Minibinder design against a KaiC-like domain-containing protein

Target, a KaiC-like domain-containing protein from unclassified Thermoplasmata: MNIISTGIERLDALLKGGIPQKSSMLVQGPPFIGKDLILDRYALSGLSKGEPAIFVITDKTVEEMVAELTKLDPKYPEYEKKGLVALVDTYSVNIGSKERRENTEYVDSPVNLNAISLAIGNAQKRFVDKYPNHRIVFRSISTLITYINAIAIFRFLQILCGRSKQAGATSMFTIESGMHSESDLQMIKHVMDGAIEFKEDGKTLKTLLRVQGVGEAVTRDWVEYKFGGNDLEIVGSFMERRIK

Starting design, a 68-residue minibinder: SRRRRRRRRRLRRRIRRALRRLDEDSELARLLRTLLDMVENNDEIDDDYLERLFRELVEEFGFDIRNQ

Predicted starting complex, target first:
Amino acid sequence: MNIISTGIERLDALLKGGIPQKSSMLVQGPPFIGKDLILDRYALSGLSKGEPAIFVITDKTVEEMVAELTKLDPKYPEYEKKGLVALVDTYSVNIGSKERRENTEYVDSPVNLNAISLAIGNAQKRFVDKYPNHRIVFRSISTLITYINAIAIFRFLQILCGRSKQAGATSMFTIESGMHSESDLQMIKHVMDGAIEFKEDGKTLKTLLRVQGVGEAVTRDWVEYKFGGNDLEIVGSFMERRIK
Amino acid sequence: SRRRRRRRRRLRRRIRRALRRLDEDSELARLLRTLLDMVENNDEIDDDYLERLFRELVEEFGFDIRNQ
């Protein structure tokens, strides 16, 4: 079984090397906790190695997304020039933006699941003959749940994750904690192969993460982390687990 | 609870019965297998939610859950 690095050394250590190839991972947490950085680093790590990446963007313009990625990795424009990047913008049309960018397929709203699926499939068709592997980062499932019933979400994710596995994708999807029913959240987790969970302890204000459902890399204990600018640092080492 | 286990058992049987009548490569069969796994292995999802998901899936695909 091949293991795919997340691009974050300490997270890879918690995951026993990374995530399983062709898996779909849910990344769950409250806003402003650093979870989007996980997806960005994950995609950029693949791009730096010559693997294509598909970005599905539901809550910002593609211009804002590209600026974010370029800040994290100044070589990002080179990845676009090499044809390694496909962007699916579900936000710009909805807010009336007229700006258009190459390598971007525009979907009229984040609730147009068929158009999103088609856009991902189109990008995958271009990649599948040349590249055995690619990465998908989907930011964010929460936008979908806000407007779309559970049946449509279940069907969409099941089909997308299944097709993407067959096309050679290893994927990460974000979801916001505290906005959705527990049954919706658990249904989505069930469709996924594993989860990376973030929370903030309300009393100590420590930021914690936990990994679930990733083969033998499952942890049951929360580990403290820090978000320092462009970097995620895990403060509590699982080497400290020797004591407990 | 005992009531919850009985509801889950009945739903599981209904899903399995539907699966026996479906082409195993069909979209509905794939969705129902995932739903069956939820019913069997995820106690954090409400029984009402799972029953609604089953009912709405079979309705969406026009599948008659009564036997043929």

The site is a helical surface of the target. Ile151, Phe154 and Met187 form a hydrophobic patch, bordered by Arg155, Gln158 and Ile159 in one stretch of sequence and by Glu182, Ser183, Asp184, Gln186 and His190 in another. The binder meets it with helices 2 and 3 and the loop between them. All structures and binding outcomes here are computed predictions, not measurements.

The first variant is Asp37→Ser/Leu53→Tyr. In the starting binder, Asp37 of helix 2 hydrogen-bonds to target His190, and Leu53 of helix 3 rests against target Ile151 and Phe154. With the pair installed, the design is predicted to be a far inferior binder. The model finds no reliable placement for it. A rigid, polar-tipped ring may fit the hydrophobic patch poorly, though this variant cannot separate the two substitutions.

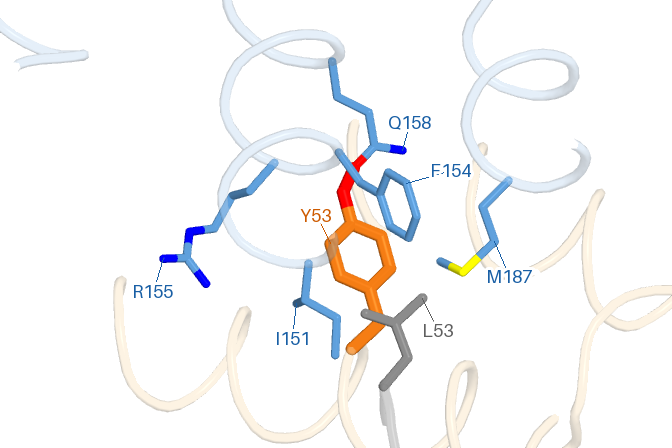
Leu53→Tyr near target Ile151, Phe154 and Met187, with the old side chain gray, the new one orange and target residues blue. The close-ups each come from a single predicted structure, whose polar contacts are dashed; the text counts only contacts that most of the models share.

Arg30→Gln/Leu53→Trp changes the same leucine along with a helix 2 arginine that only grazes target Gln158. As a result, predicted affinity decreases sharply. Gln30 makes no lasting contact. Trp53 keeps the leucine's partners and reaches target Met187, but binder Glu27, Ile45 and Tyr49 lose touch with target Ile159, Ser183 and Ala150, respectively. The bulky indole may be propping the surfaces apart.

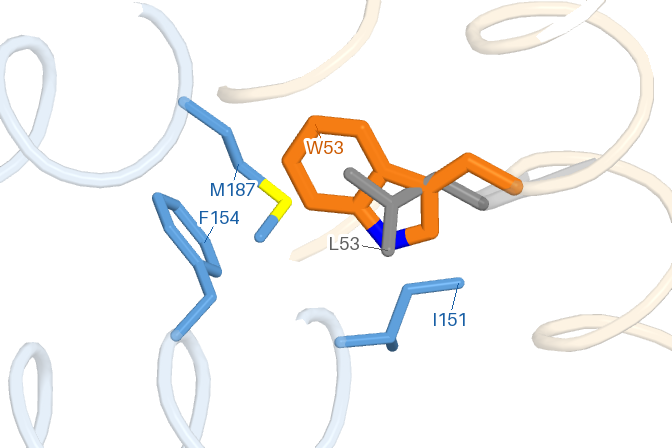
Leu53→Trp with target Ile151, Phe154 and Met187.

Arg4→Glu reverses a charge on binder helix 1, at a position with no stable target contact. Introduced into the starting design, it produces essentially no net change in predicted binding. Glu4 is also away from the target, which probably explains the indifference, and it is not kept.

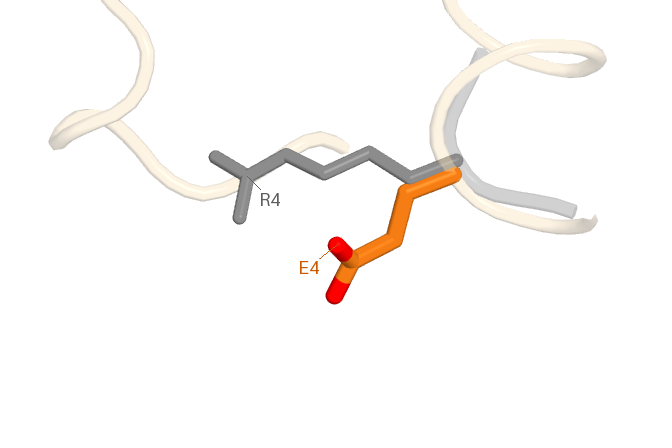
Arg4→Glu, with no target residue close enough to draw.

Next is Asn42→Leu/Leu57→Lys. The binder's loop residue Asn42 hydrogen-bonds to target Gln186, while Leu57 of helix 3 lies on Ile151 and Phe154. The modeled hold on the target becomes much looser, and the binder's position is uncertain. Either substitution could be responsible: leucine cannot make the side-chain hydrogen bond, and lysine brings a charge to the hydrophobic patch near target Arg155.

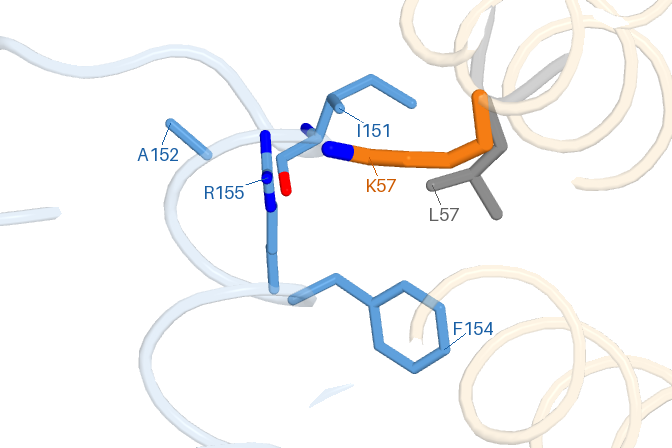
Leu57→Lys, overlaid on the earlier design's pose, with target Ile151, Phe154 and Arg155.

Leu53→Arg/Glu60→Thr alters two helix 3 residues, the leucine on the patch and a glutamate that forms a salt bridge with target Arg155. With both installed, the binder is expected to prove far inferior. No dependable complex emerges. Burying a positive charge while removing a partner for Arg155 is a plausible cause.

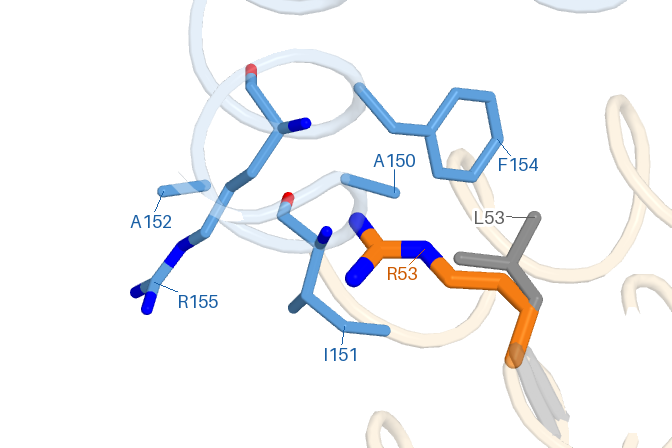
Leu53→Arg, overlaid on the earlier design's pose, with target Ile151, Phe154 and Arg155.

Leu53→Met changes only the binder residue lying against target Ile151 and Phe154. As a result, computed affinity increases. Met53 retains both partners and extends to target Met187. Tryptophan reached that residue too, so the likely advantage is that a slender, flexible, nonpolar chain gets there without disturbing other contacts. This becomes the best design so far.

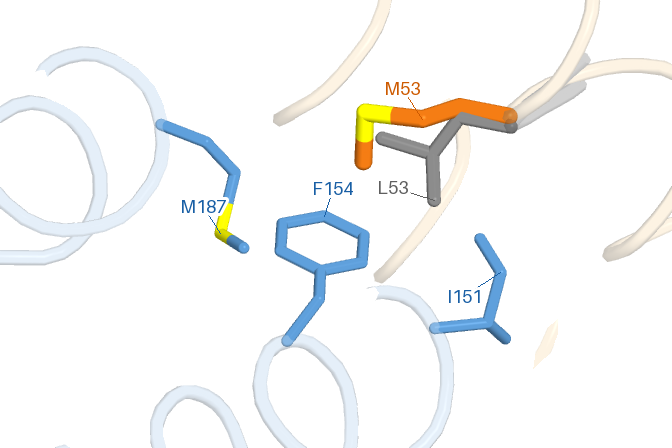
Leu53→Met with target Ile151, Phe154 and Met187.

Glu27→Gln/Asp37→Lys/Glu60→Arg replaces three binder acids. Glu27 of helix 2 and Glu60 both pair with target Arg155, Glu27 also touches Ile159, and Asp37 hydrogen-bonds to His190. Introduced into the best design so far, the set produces a large loss in predicted binding. The model cannot settle on a binding mode. Arg155 would lose its acidic partners and face another arginine, which may be the main cost.

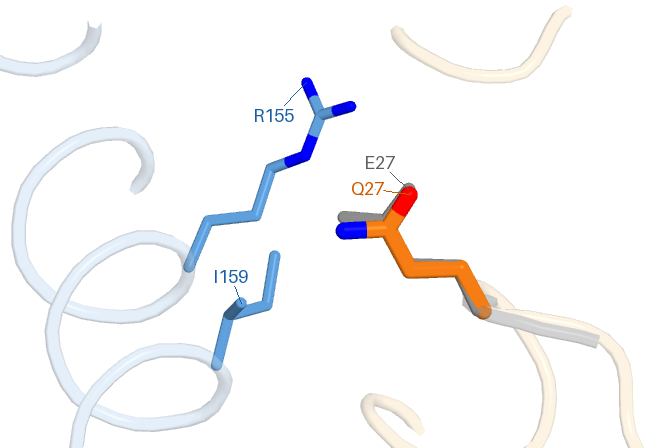
Glu27→Gln, overlaid on the earlier design's pose, with target Arg155 and Ile159.

The next substitution is Glu56→Lys, at a helix 3 position that leans on target Ile151. The predicted hold on the target is much looser, with no trustworthy docked structure. Lysine could offer similar nonpolar contact, so the old packing does not explain this. The charge reversal may disturb the binder's own helices or be unwelcome in the neighborhood of target Arg155.

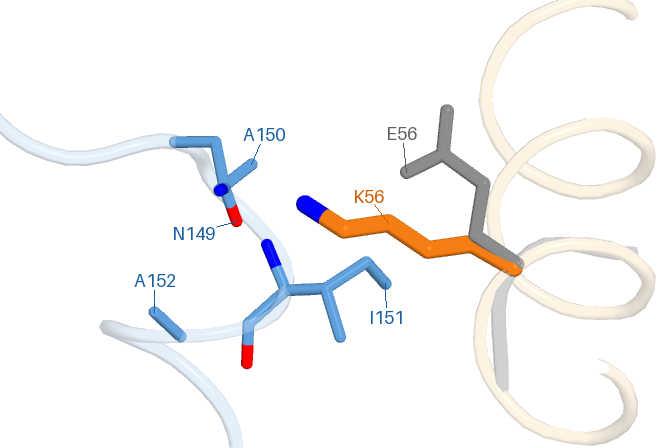
Glu56→Lys, overlaid on the earlier design's pose, with target Asn149, Ala150, Ile151 and Ala152.

In Met38→Glu/Glu60→Lys, the helix 2 methionine being replaced nestles against target Phe154, Met187 and His190, and the glutamate is again the partner of Arg155. With these installed, the model predicts a far inferior binder and cannot place it with confidence. Both look costly, since one puts an acid on a largely nonpolar surface and the other swaps attraction for repulsion.

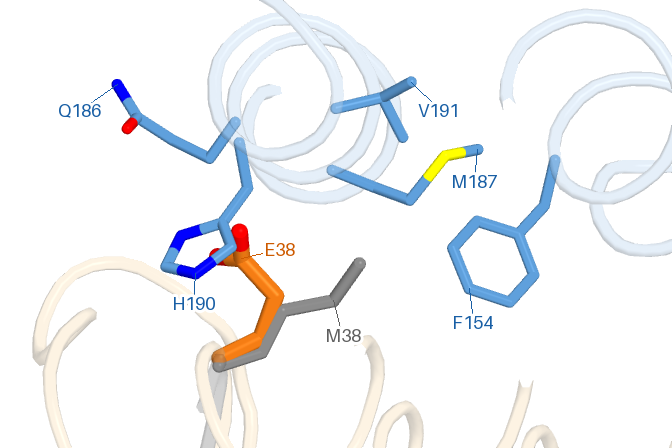
Met38→Glu, overlaid on the earlier design's pose, with target Phe154, Met187 and His190.

Leu31→Ile/Met38→Leu/Ile45→Tyr involves three hydrophobic binder residues. Leu31 of helix 2 contacts target Phe154, Arg155 and Gln158, Met38 contacts Phe154, Met187 and His190, and Ile45 in the loop contacts Ser183 and Gln186. As a result of the three substitutions, predicted affinity drops steeply. The bound arrangement is left undetermined. None adds a charge, so shape is the likelier problem, whether from altered branching on helix 2 or a large ring in the loop.

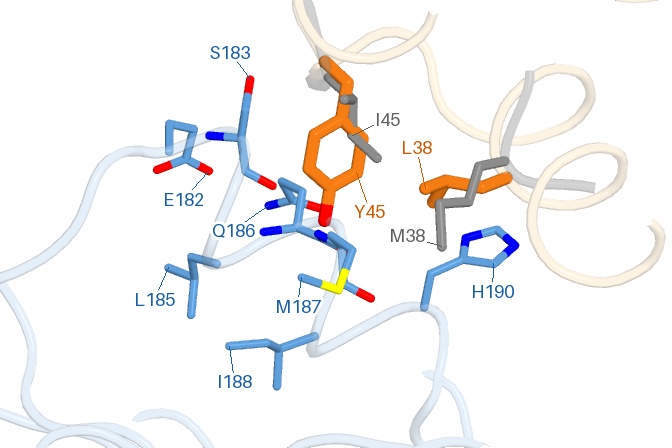
Ile45→Tyr and Met38→Leu, overlaid on the earlier design's pose, with target Ser183, Gln186, Met187 and His190.

Asp37→Gln/Asp46→Tyr changes the binder's partner for target His190 and a loop residue whose backbone hydrogen-bonds to target Ser183. Added to the best design so far, the pair produces a large loss in modeled binding, and no convincing complex forms. A backbone bond need not depend on the side chain, but Asp46 may help shape the loop. Glutamine could also be too long for position 37.

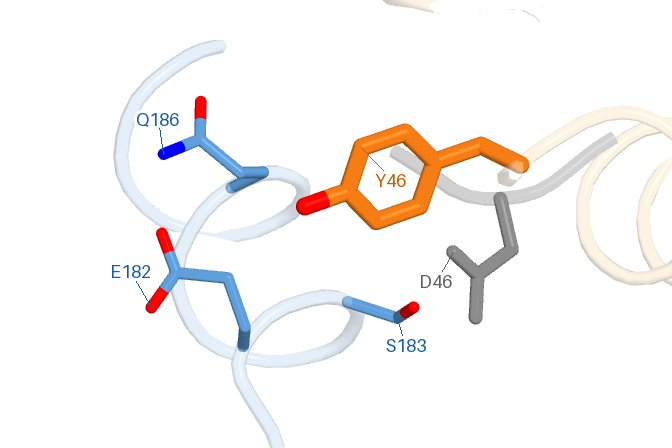
Asp46→Tyr with target Glu182, Ser183 and Gln186.

Asp37→Ser/Glu44→Lys again replaces the aspartate bonded to target His190. Binder Glu44, in the loop, touches and hydrogen-bonds to target Gln186 and sits close to the like-charged Glu182. The computed hold on the target becomes tighter. Ser37 keeps the hydrogen bond and lies against His190, while Lys44 still touches Gln186 but without a hydrogen bond. Relief of the repulsion with Glu182 is a likely contributor, though neither substitution is tested alone. The tolerance of Ser37 here also points to Tyr53 as the trouble in the first variant. Both substitutions join Met53 in the best design so far.

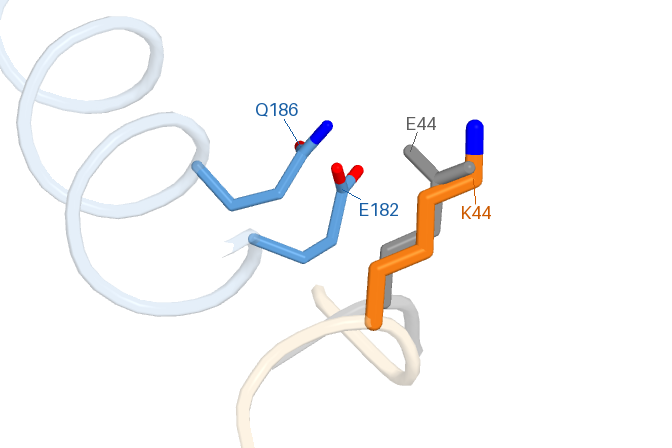
Glu44→Lys with target Glu182 and Gln186.

Arg30→Asp/Leu31→Phe/Arg66→Ser follows. Binder Arg30 brushes target Gln158, Leu31 sits against Phe154, Arg155 and Gln158, and Arg66, in the tail, has no persistent contact. With all three installed, the design is predicted to be a superior binder. Asp30 gains a backbone hydrogen bond to Gln158, Phe31 adds Ile159 to the leucine's partners, and Ser66 stays free. Target Arg155 now touches binder Leu57 but loses its contact with Phe61 and its salt bridge with Glu27. Broader coverage by the ring and less positive charge near Arg155 may outweigh those losses, although the credit cannot be divided. All three are carried forward.

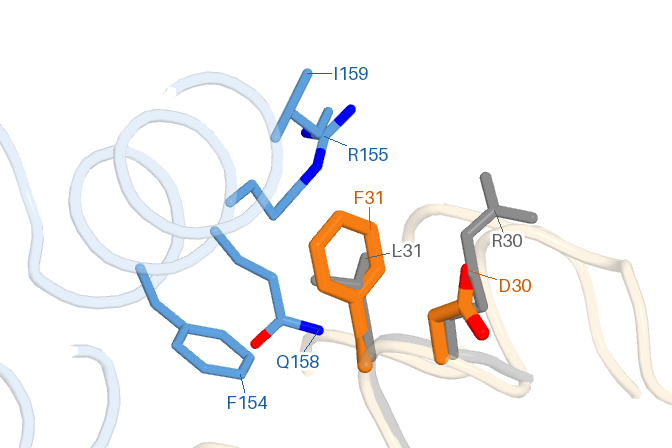
Leu31→Phe and Arg30→Asp with target Phe154, Arg155, Gln158 and Ile159.

Met38→Phe replaces a binder residue that lies against target Phe154, Met187 and His190 and by now also makes a backbone hydrogen bond to His190. As a result, predicted affinity falls sharply. Phe38 touches the same residues but lacks the hydrogen bond, and binder Glu60 gains packing against Arg155. These modest changes do not fully explain the drop, but the stiff ring may fit less closely than methionine.

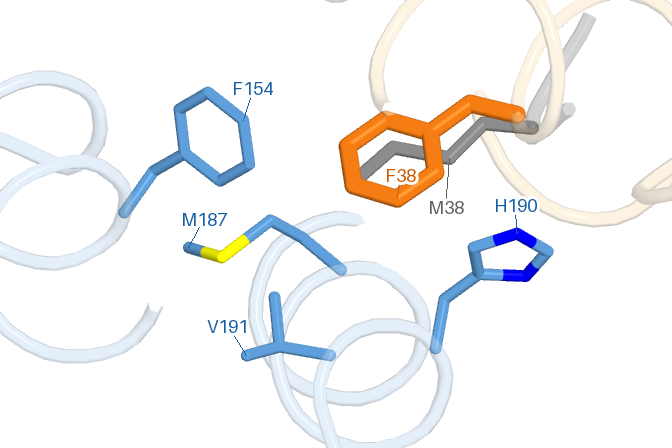
Met38→Phe with target Phe154, Met187, His190 and Val191.

Asn41→Arg/Ile65→Thr alters a helix 2 residue in faint contact with target His190 and a tail residue with no regular target partner. Introduced into the best design so far, the pair leaves predicted binding about the same. Arg41 still only skims His190 and Thr65 stays clear, so both positions seem peripheral. Neither substitution is kept.

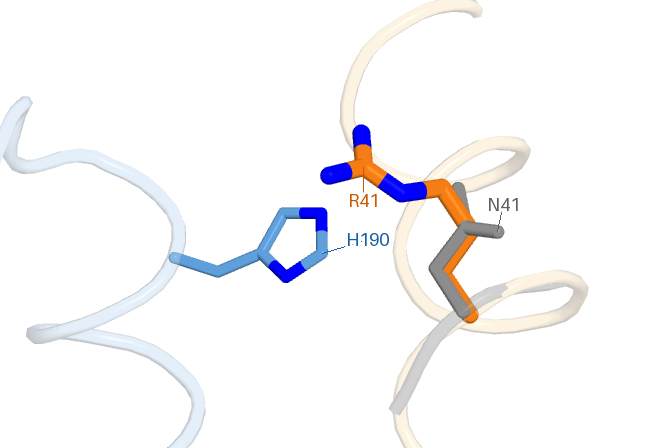
Asn41→Arg with target His190.

The best design overall carries Arg30→Asp/Leu31→Phe/Asp37→Ser/Glu44→Lys/Leu53→Met/Arg66→Ser. It is predicted to bind far better than the starting design, with a confidently modeled interface.

Final design: SRRRRRRRRRLRRRIRRALRRLDEDSELADFLRTLLSMVENNDKIDDDYLERMFRELVEEFGFDISNQ

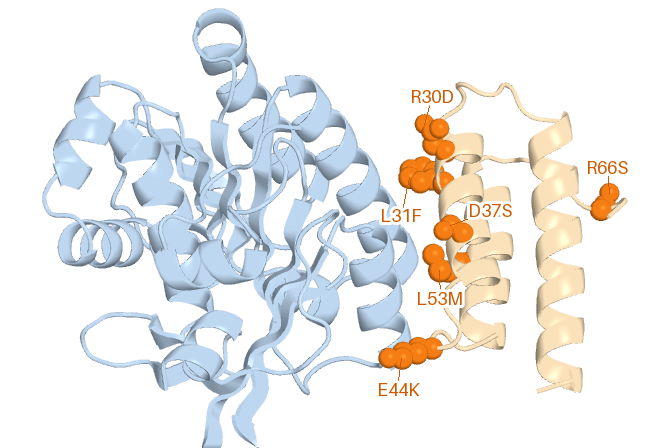
The final complex, with the target pale blue, the binder pale orange and side chains that differ from the start as orange spheres.

The predictions favor close-fitting nonpolar side chains over target Ile151, Phe154 and Met187: methionine at binder positions 38 and 53 and leucine at 57, with phenylalanine at 31 reaching out to Ile159. The gain from Met53 is the only one traced to a single substitution. Variants with rings or charges at 38 or 53, or lysine at 57, all fare much worse in the models.

Around that core, the predictions favor keeping Glu56, and Glu60 opposite target Arg155, whereas the Glu27 salt bridge appears dispensable. Binder Asp30 and Thr34 hydrogen-bond to target Gln158, and Tyr49 to Asp184. A short polar residue at 37 appears to suit His190. In the loop, Asn42, Ile45 and Asp46 engage target Gln186 and Ser183, and lysine at 44 seems preferable to an acid beside Glu182. The main things to avoid are positive charge at 56 or 60 and extra bulk at the center of the patch.